A binder for this site on the head tail connector must cover a largely helical surface where leucine, isoleucine, valine and proline lie among glutamines and arginines. The chemical problem is to bury nonpolar carbon without stranding the polar groups beside it.

Target sequence: MATEIQIAACKAYMRVDGDEDDELIGQLCDAAAGYLSAAGAERGKDGSARAAQYDLALWALTLHYYDHRDAVGTEAPLPLGVRPIITQLKLTRPTQT

Starting minibinder, 73 residues: SPLTEESLIRRLERLERELAAMPNAPEELAMHVRAYRAGFIETIREQGGLSREQLEEQSRSIAELEAGVAAAQ

The two are predicted to dock like this:
Amino acid sequence: MATEIQIAACKAYMRVDGDEDDELIGQLCDAAAGYLSAAGAERGKDGSARAAQYDLALWALTLHYYDHRDAVGTEAPLPLGVRPIITQLKLTRPTQT
Amino acid sequence: SPLTEESLIRRLERLERELAAMPNAPEELAMHVRAYRAGFIETIREQGGLSREQLEEQSRSIAELEAGVAAAQ
């Protein structure tokens, strides 16, 4: 389940005020993380540029799901910029130790 | 021009300059381009360089960003 800090970060990106949708946003953030995992996108080390890319994609996907939460059979295109980031993360892997 | 890490970085830098010069540039697009470039540079530093296949895939991804910036102008 998304942490309080993750929910706050998503809300800041999404420009959502108030707490009414915190549980929903947490669930959508978990779904976005699942999508990224299934696409082969790994976050990497905290503080890295890769982690910043991952977080941006996560927040943008969460907003996408939030905006389309009522749509049946959503085929809405991903936000511009998100797919290039996912492709970059998928094609490049974090350095292994 | 040849397909190299440097040529791709130059394309990304141009996109950032174009976005910076654009009145009311889409903030999310600007954030995505900046994040893409930072991640790209970090990857090159950590992995030494990209394969031909990776360069081609990255070039296609950058073209998507270029099309998005052009559409925003």

All structures here were computed, and every gain, loss or tie is an estimate rather than a measurement. Each design carried one or more swaps in the binder and was compared with the parent, the best design up to that point.

Gln47Val left predicted binding essentially unchanged. On binder helix 2, the glutamine had only grazed target Arg93, and valine only grazed Leu91 and Thr92. One marginal contact replaced another, and the parent stayed.

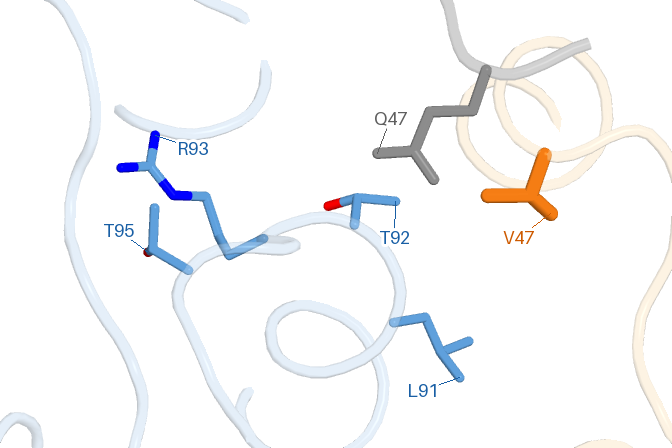
Gln47Val near target Leu91, Thr92 and Arg93, with the old side chain gray, the new one orange and target residues blue. Each close-up shows one of several predicted models, with close polar atoms joined by dashes; only those that persist from model to model count as bonds in the text.

Ser61Gln was computed to be favorable. Serine on helix 3 had rested against target Pro84; glutamine kept that contact and also reached Thr87. The longer side chain probably covered more of the target helix. This design became the parent.

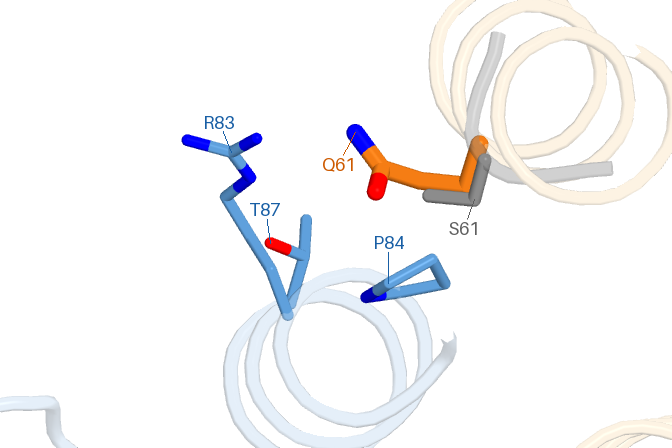
Ser61Gln with target Arg83, Pro84 and Thr87.

With Glu64Gly/Leu65Glu, predicted binding was much weaker. Glycine gave up the salt bridge to target Arg83 and the contact with Pro84. Glu65 still met Pro84 and added Leu80 and a hydrogen bond to the Gly81 backbone, but placed a charge on nonpolar surface. Either that or a flexible glycine in helix 3 could have been costly.

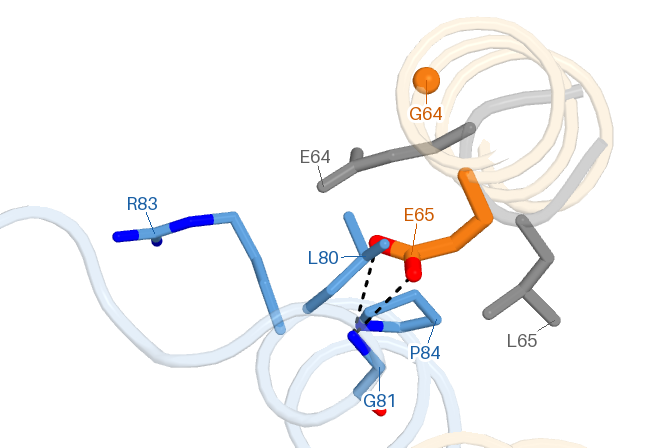
Glu64Gly/Leu65Glu with target Leu80, Gly81, Arg83 and Pro84.

Tyr36Asn made the modelled interaction far weaker. The tyrosine on helix 2 had lain against target Pro84, Ile85 and Gln88, and with asparagine the binder could not be placed reliably. A short polar amide was probably poor cover for this patch.

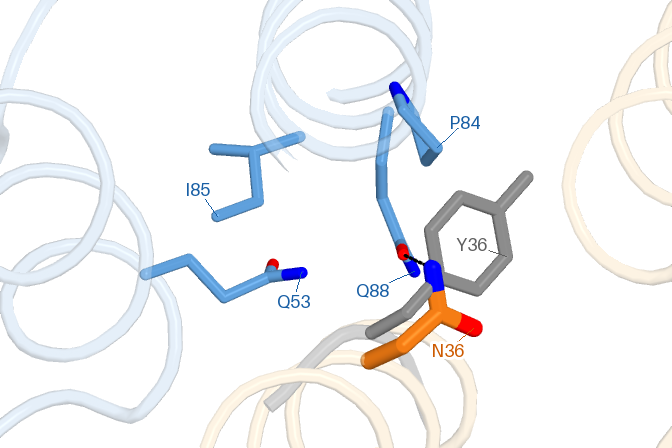
Tyr36Asn with target Gln53, Pro84, Ile85 and Gln88.

His32Phe/Tyr36Leu was computed to be strongly favorable. Phenylalanine lost histidine's hydrogen bond to the target Leu80 backbone but nestled among Leu56, Ala60, Leu80, Gly81, Val82 and Ile85, a pocket plausibly better suited to a nonpolar ring. Leu36 kept tyrosine's contacts, and its backbone hydrogen-bonded to target Gln88. Binder Glu28 also gained a salt bridge to target Arg15. The two swaps' shares could not be separated, and both entered the parent.

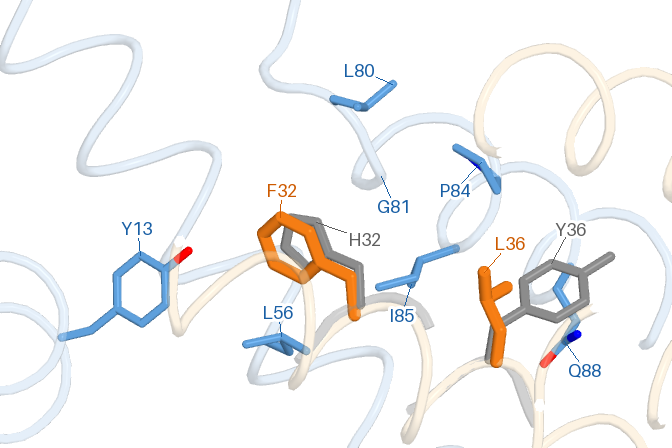
His32Phe/Tyr36Leu with target Leu56, Leu80, Gly81, Pro84, Ile85 and Gln88.

For Glu27Met/Ala35Val/Ala38Gly, predicted binding fell sharply. Methionine lost the glutamate's salt bridge to target Arg15, and glycine lost a faint touch on Ala49. Val35 added contact with target Gln53 and Leu56, but a branched residue and a glycine together may have strained helix 2.

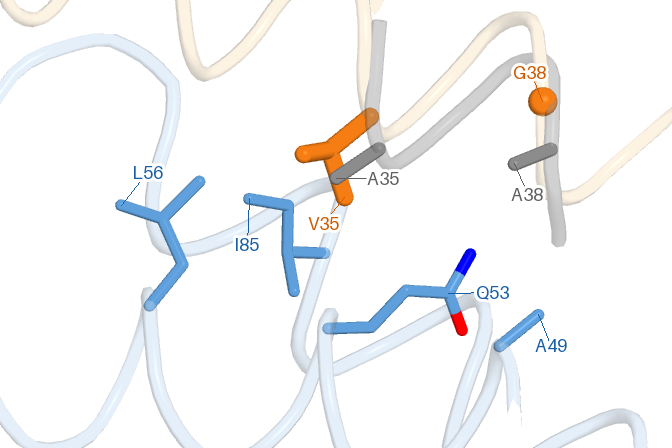
Ala35Val and Ala38Gly with target Ala49, Gln53, Leu56 and Ile85.

Leu29Ile/Leu36Thr/Gln58Ser was computed to be unfavorable. Ile29 preserved the contact with target Leu80. Thr36, however, only skimmed the surface that leucine had covered, and Ser58 lost glutamine's hold on target Thr87, Gln88 and Leu91. The shorter side chains seemed the likelier cause.

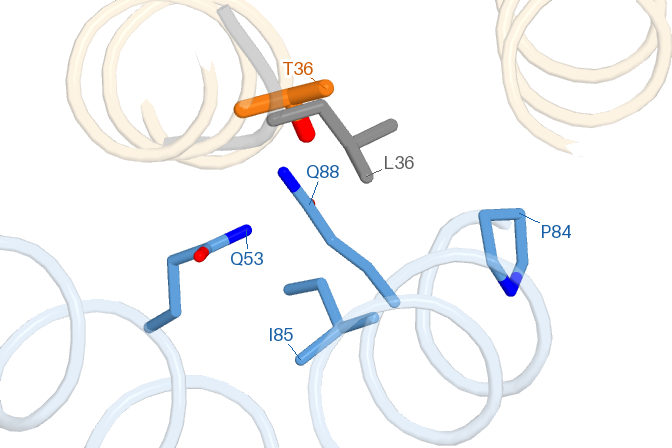
Leu36Thr with target Gln53, Pro84, Ile85 and Gln88.

The modelled interaction became much weaker with Phe32Thr/Gln61Thr. Of the target pocket that had held the ring, Thr32 reached only Gly81, whereas Thr61 retained target Pro84 and Thr87. That pointed to the emptied pocket, although neither swap was tried alone.

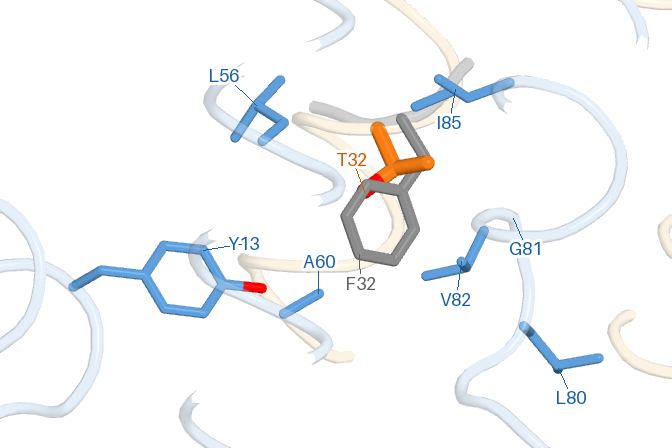
Phe32Thr with target Leu56, Ala60, Leu80, Gly81, Val82 and Ile85.

Thr43His/Arg45Glu gave weaker predicted binding. At the end of helix 2, histidine leaned on target Thr92 as threonine had, and position 45 made no lasting contact with either charge. These contacts did not explain the loss.

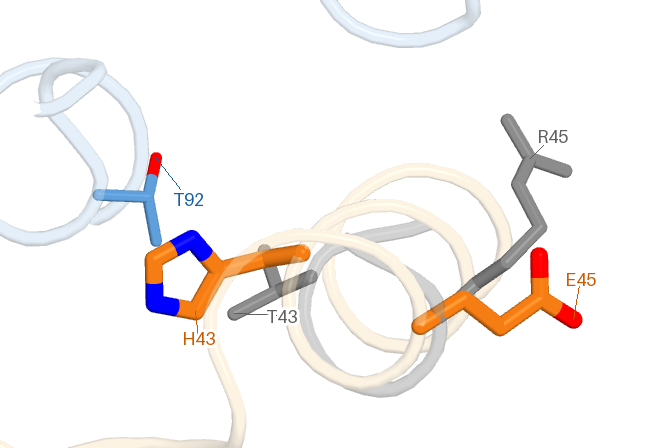
Thr43His/Arg45Glu with target Thr92.

Ala35Ile/Glu42Asn/Glu64Gln was computed to be highly unfavorable, and no dependable binding arrangement emerged. In the parent, Ala35 had sat close to target Gln53, Glu42 had hydrogen-bonded to the backbone of Ala49 and Arg50, and Glu64 had merely brushed Leu80. Crowding by isoleucine and asparagine's shorter reach were both plausible causes.

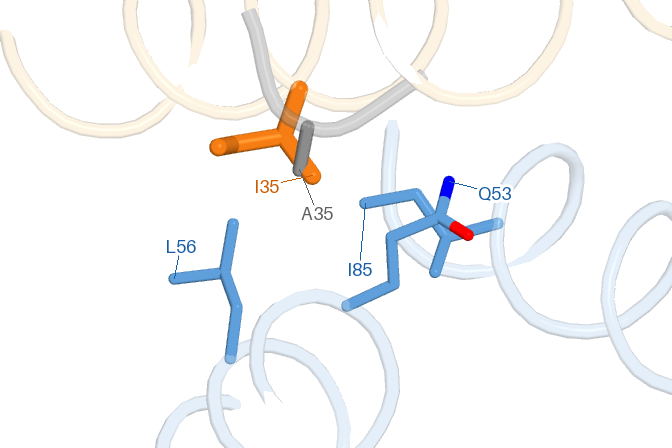
Ala35Ile with target Gln53, Leu56 and Ile85.

Leu15Met weakened the modelled interaction. Neither side chain at this helix 1 position made steady contact with the target, so the interface offered no explanation. An effect on the binder's own fold was possible.

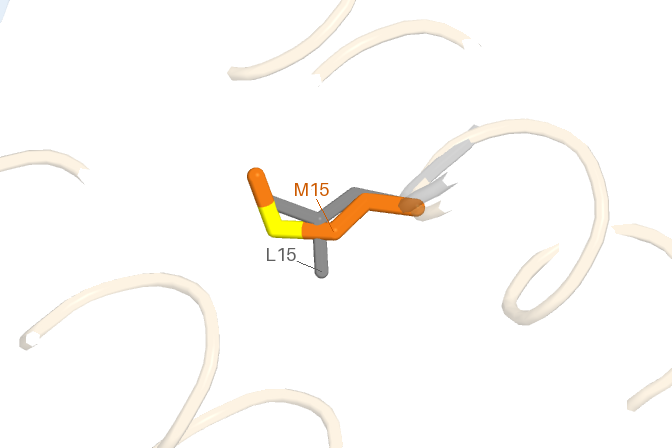
Leu15Met, with no target residue near enough to be drawn.

Predicted binding was far weaker for Leu36Glu/Leu65Tyr. Glu36 hydrogen-bonded to target Gln53 and still touched Gln88, but abandoned Pro84 and Ile85. Tyr65 traded target Leu80 for Gly81 and Pro84, and binder Glu28 lost its salt bridge. The result fitted a need for nonpolar bulk at 36, though the tyrosine may have contributed.

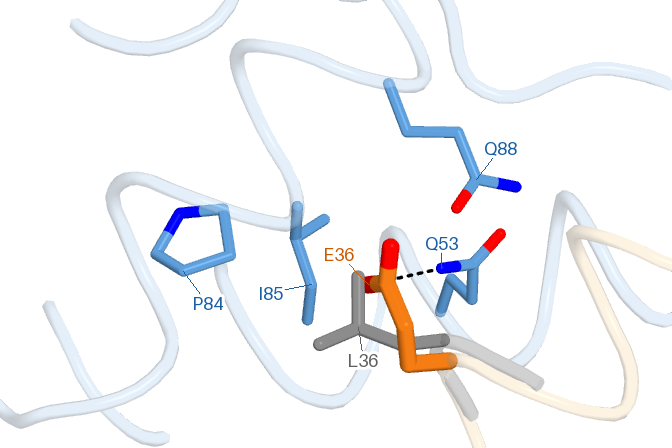
Leu36Glu with target Gln53, Pro84, Ile85 and Gln88.

With Leu12Tyr/Thr43His/Gln58Leu, the modelled interaction got stronger. Tyr12 reached from helix 1 to hydrogen-bond with target Gln88, where leucine had made no steady contact. His43 added a hydrogen bond to the target Thr92 backbone. Leu58 gave up glutamine's hydrogen bond to the Gln88 backbone but covered the same Thr87, Gln88 and Leu91 with a nonpolar side chain. All three swaps were carried forward.

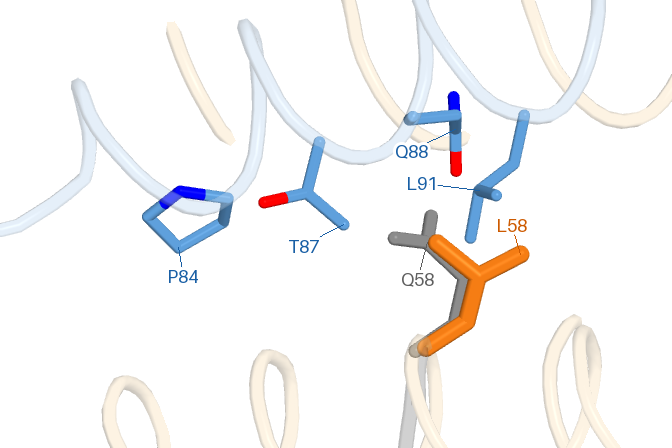
Gln58Leu with target Pro84, Thr87, Gln88 and Leu91.

Gly39Ala/Leu50Met/Leu58Ala was computed to be unfavorable. Ala39 made firmer contact with target Ala49 and Gln53, as did Met50, in a binder loop, with Leu91. Ala58, though, lost target Thr87 and Gln88 and scarcely reached Leu91, which may have outweighed those additions.

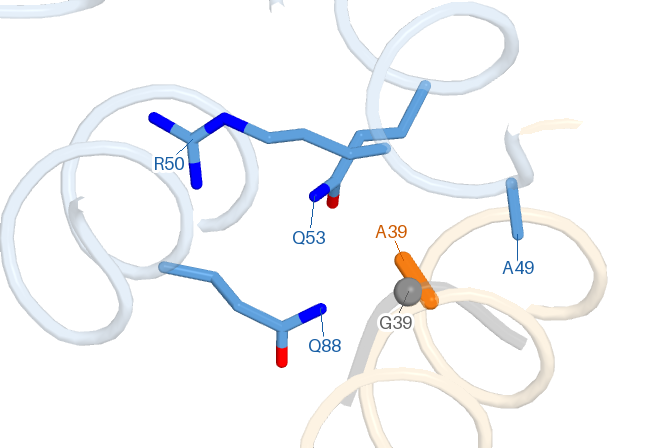
Gly39Ala with target Ala49, Arg50, Gln53 and Gln88.

Leu58Tyr/Glu64Met made predicted binding much weaker, leaving the binder without a trustworthy placement. Tyrosine may have been too large for leucine's spot against target Thr87, Gln88 and Leu91. Methionine also could not form the salt bridge that Glu64 made with target Arg83 in this parent.

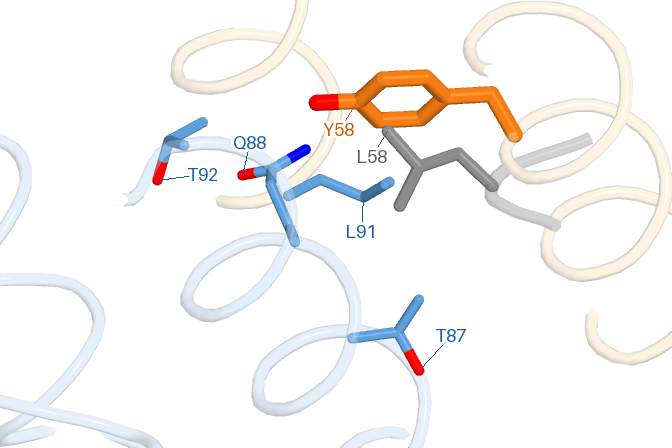
Leu58Tyr with target Thr87, Gln88, Leu91 and Thr92.

Leu58Gln gave a weaker modelled interaction. The restored glutamine hydrogen-bonded to target Gln88 and touched Leu91, but lost Thr87. This lone swap isolated leucine's advantage in this parent, and suggested that nonpolar coverage was worth more here than the hydrogen bond.

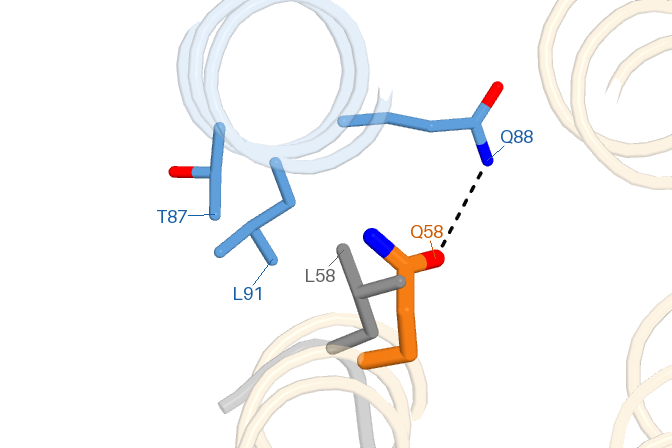
Leu58Gln with target Thr87, Gln88 and Leu91.

The best design overall carried Leu12Tyr/His32Phe/Tyr36Leu/Thr43His/Gln58Leu/Ser61Gln. Its predicted binding was far stronger than the starting design's, and its interface was modelled with confidence.

Final sequence: SPLTEESLIRRYERLERELAAMPNAPEELAMFVRALRAGFIEHIREQGGLSREQLEELSRQIAELEAGVAAAQ

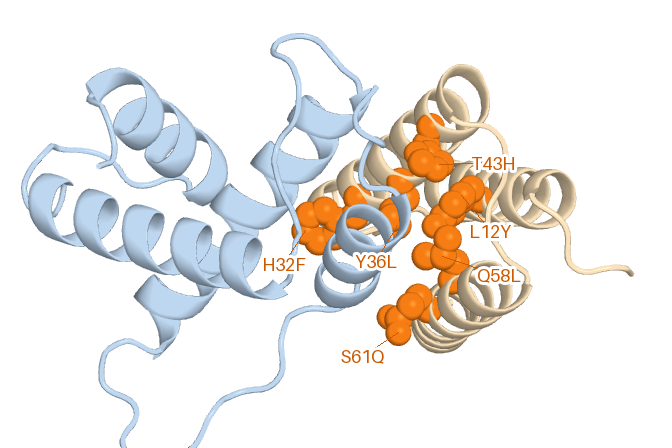
The final complex, with the target pale blue, the binder pale orange and side chains that differ from the start as orange spheres.

For this target, the predictions favored a nonpolar center built from binder helices 2 and 3: phenylalanine at 32 in the pocket around target Leu56, Val82 and Ile85, leucine at 36 over Pro84 and Ile85, and leucine at 58 against Thr87 and Leu91. Glutamine at 61 was preferred to serine, spanning target Pro84 and Thr87. Single swaps supported the choices at 58 and 61 and disfavored asparagine at 36, while the other interface preferences rested on combined swaps.

Around that center, the favored design kept polar partners: binder Glu27 and Glu28 for target Arg15, Glu64 for Arg83, Glu42 for the Ala49 and Arg50 backbone, and Tyr12 for Gln88. His43 met target Thr92, but appeared in both a stronger and a weaker prediction, so its value remained uncertain. The predictions argued against small or polar residues at 32, 36 and 58 and, more tentatively, against tyrosine at 58, branched residues at 35, new glycines in helices, replacing Leu65 and removing the glutamates at the rim.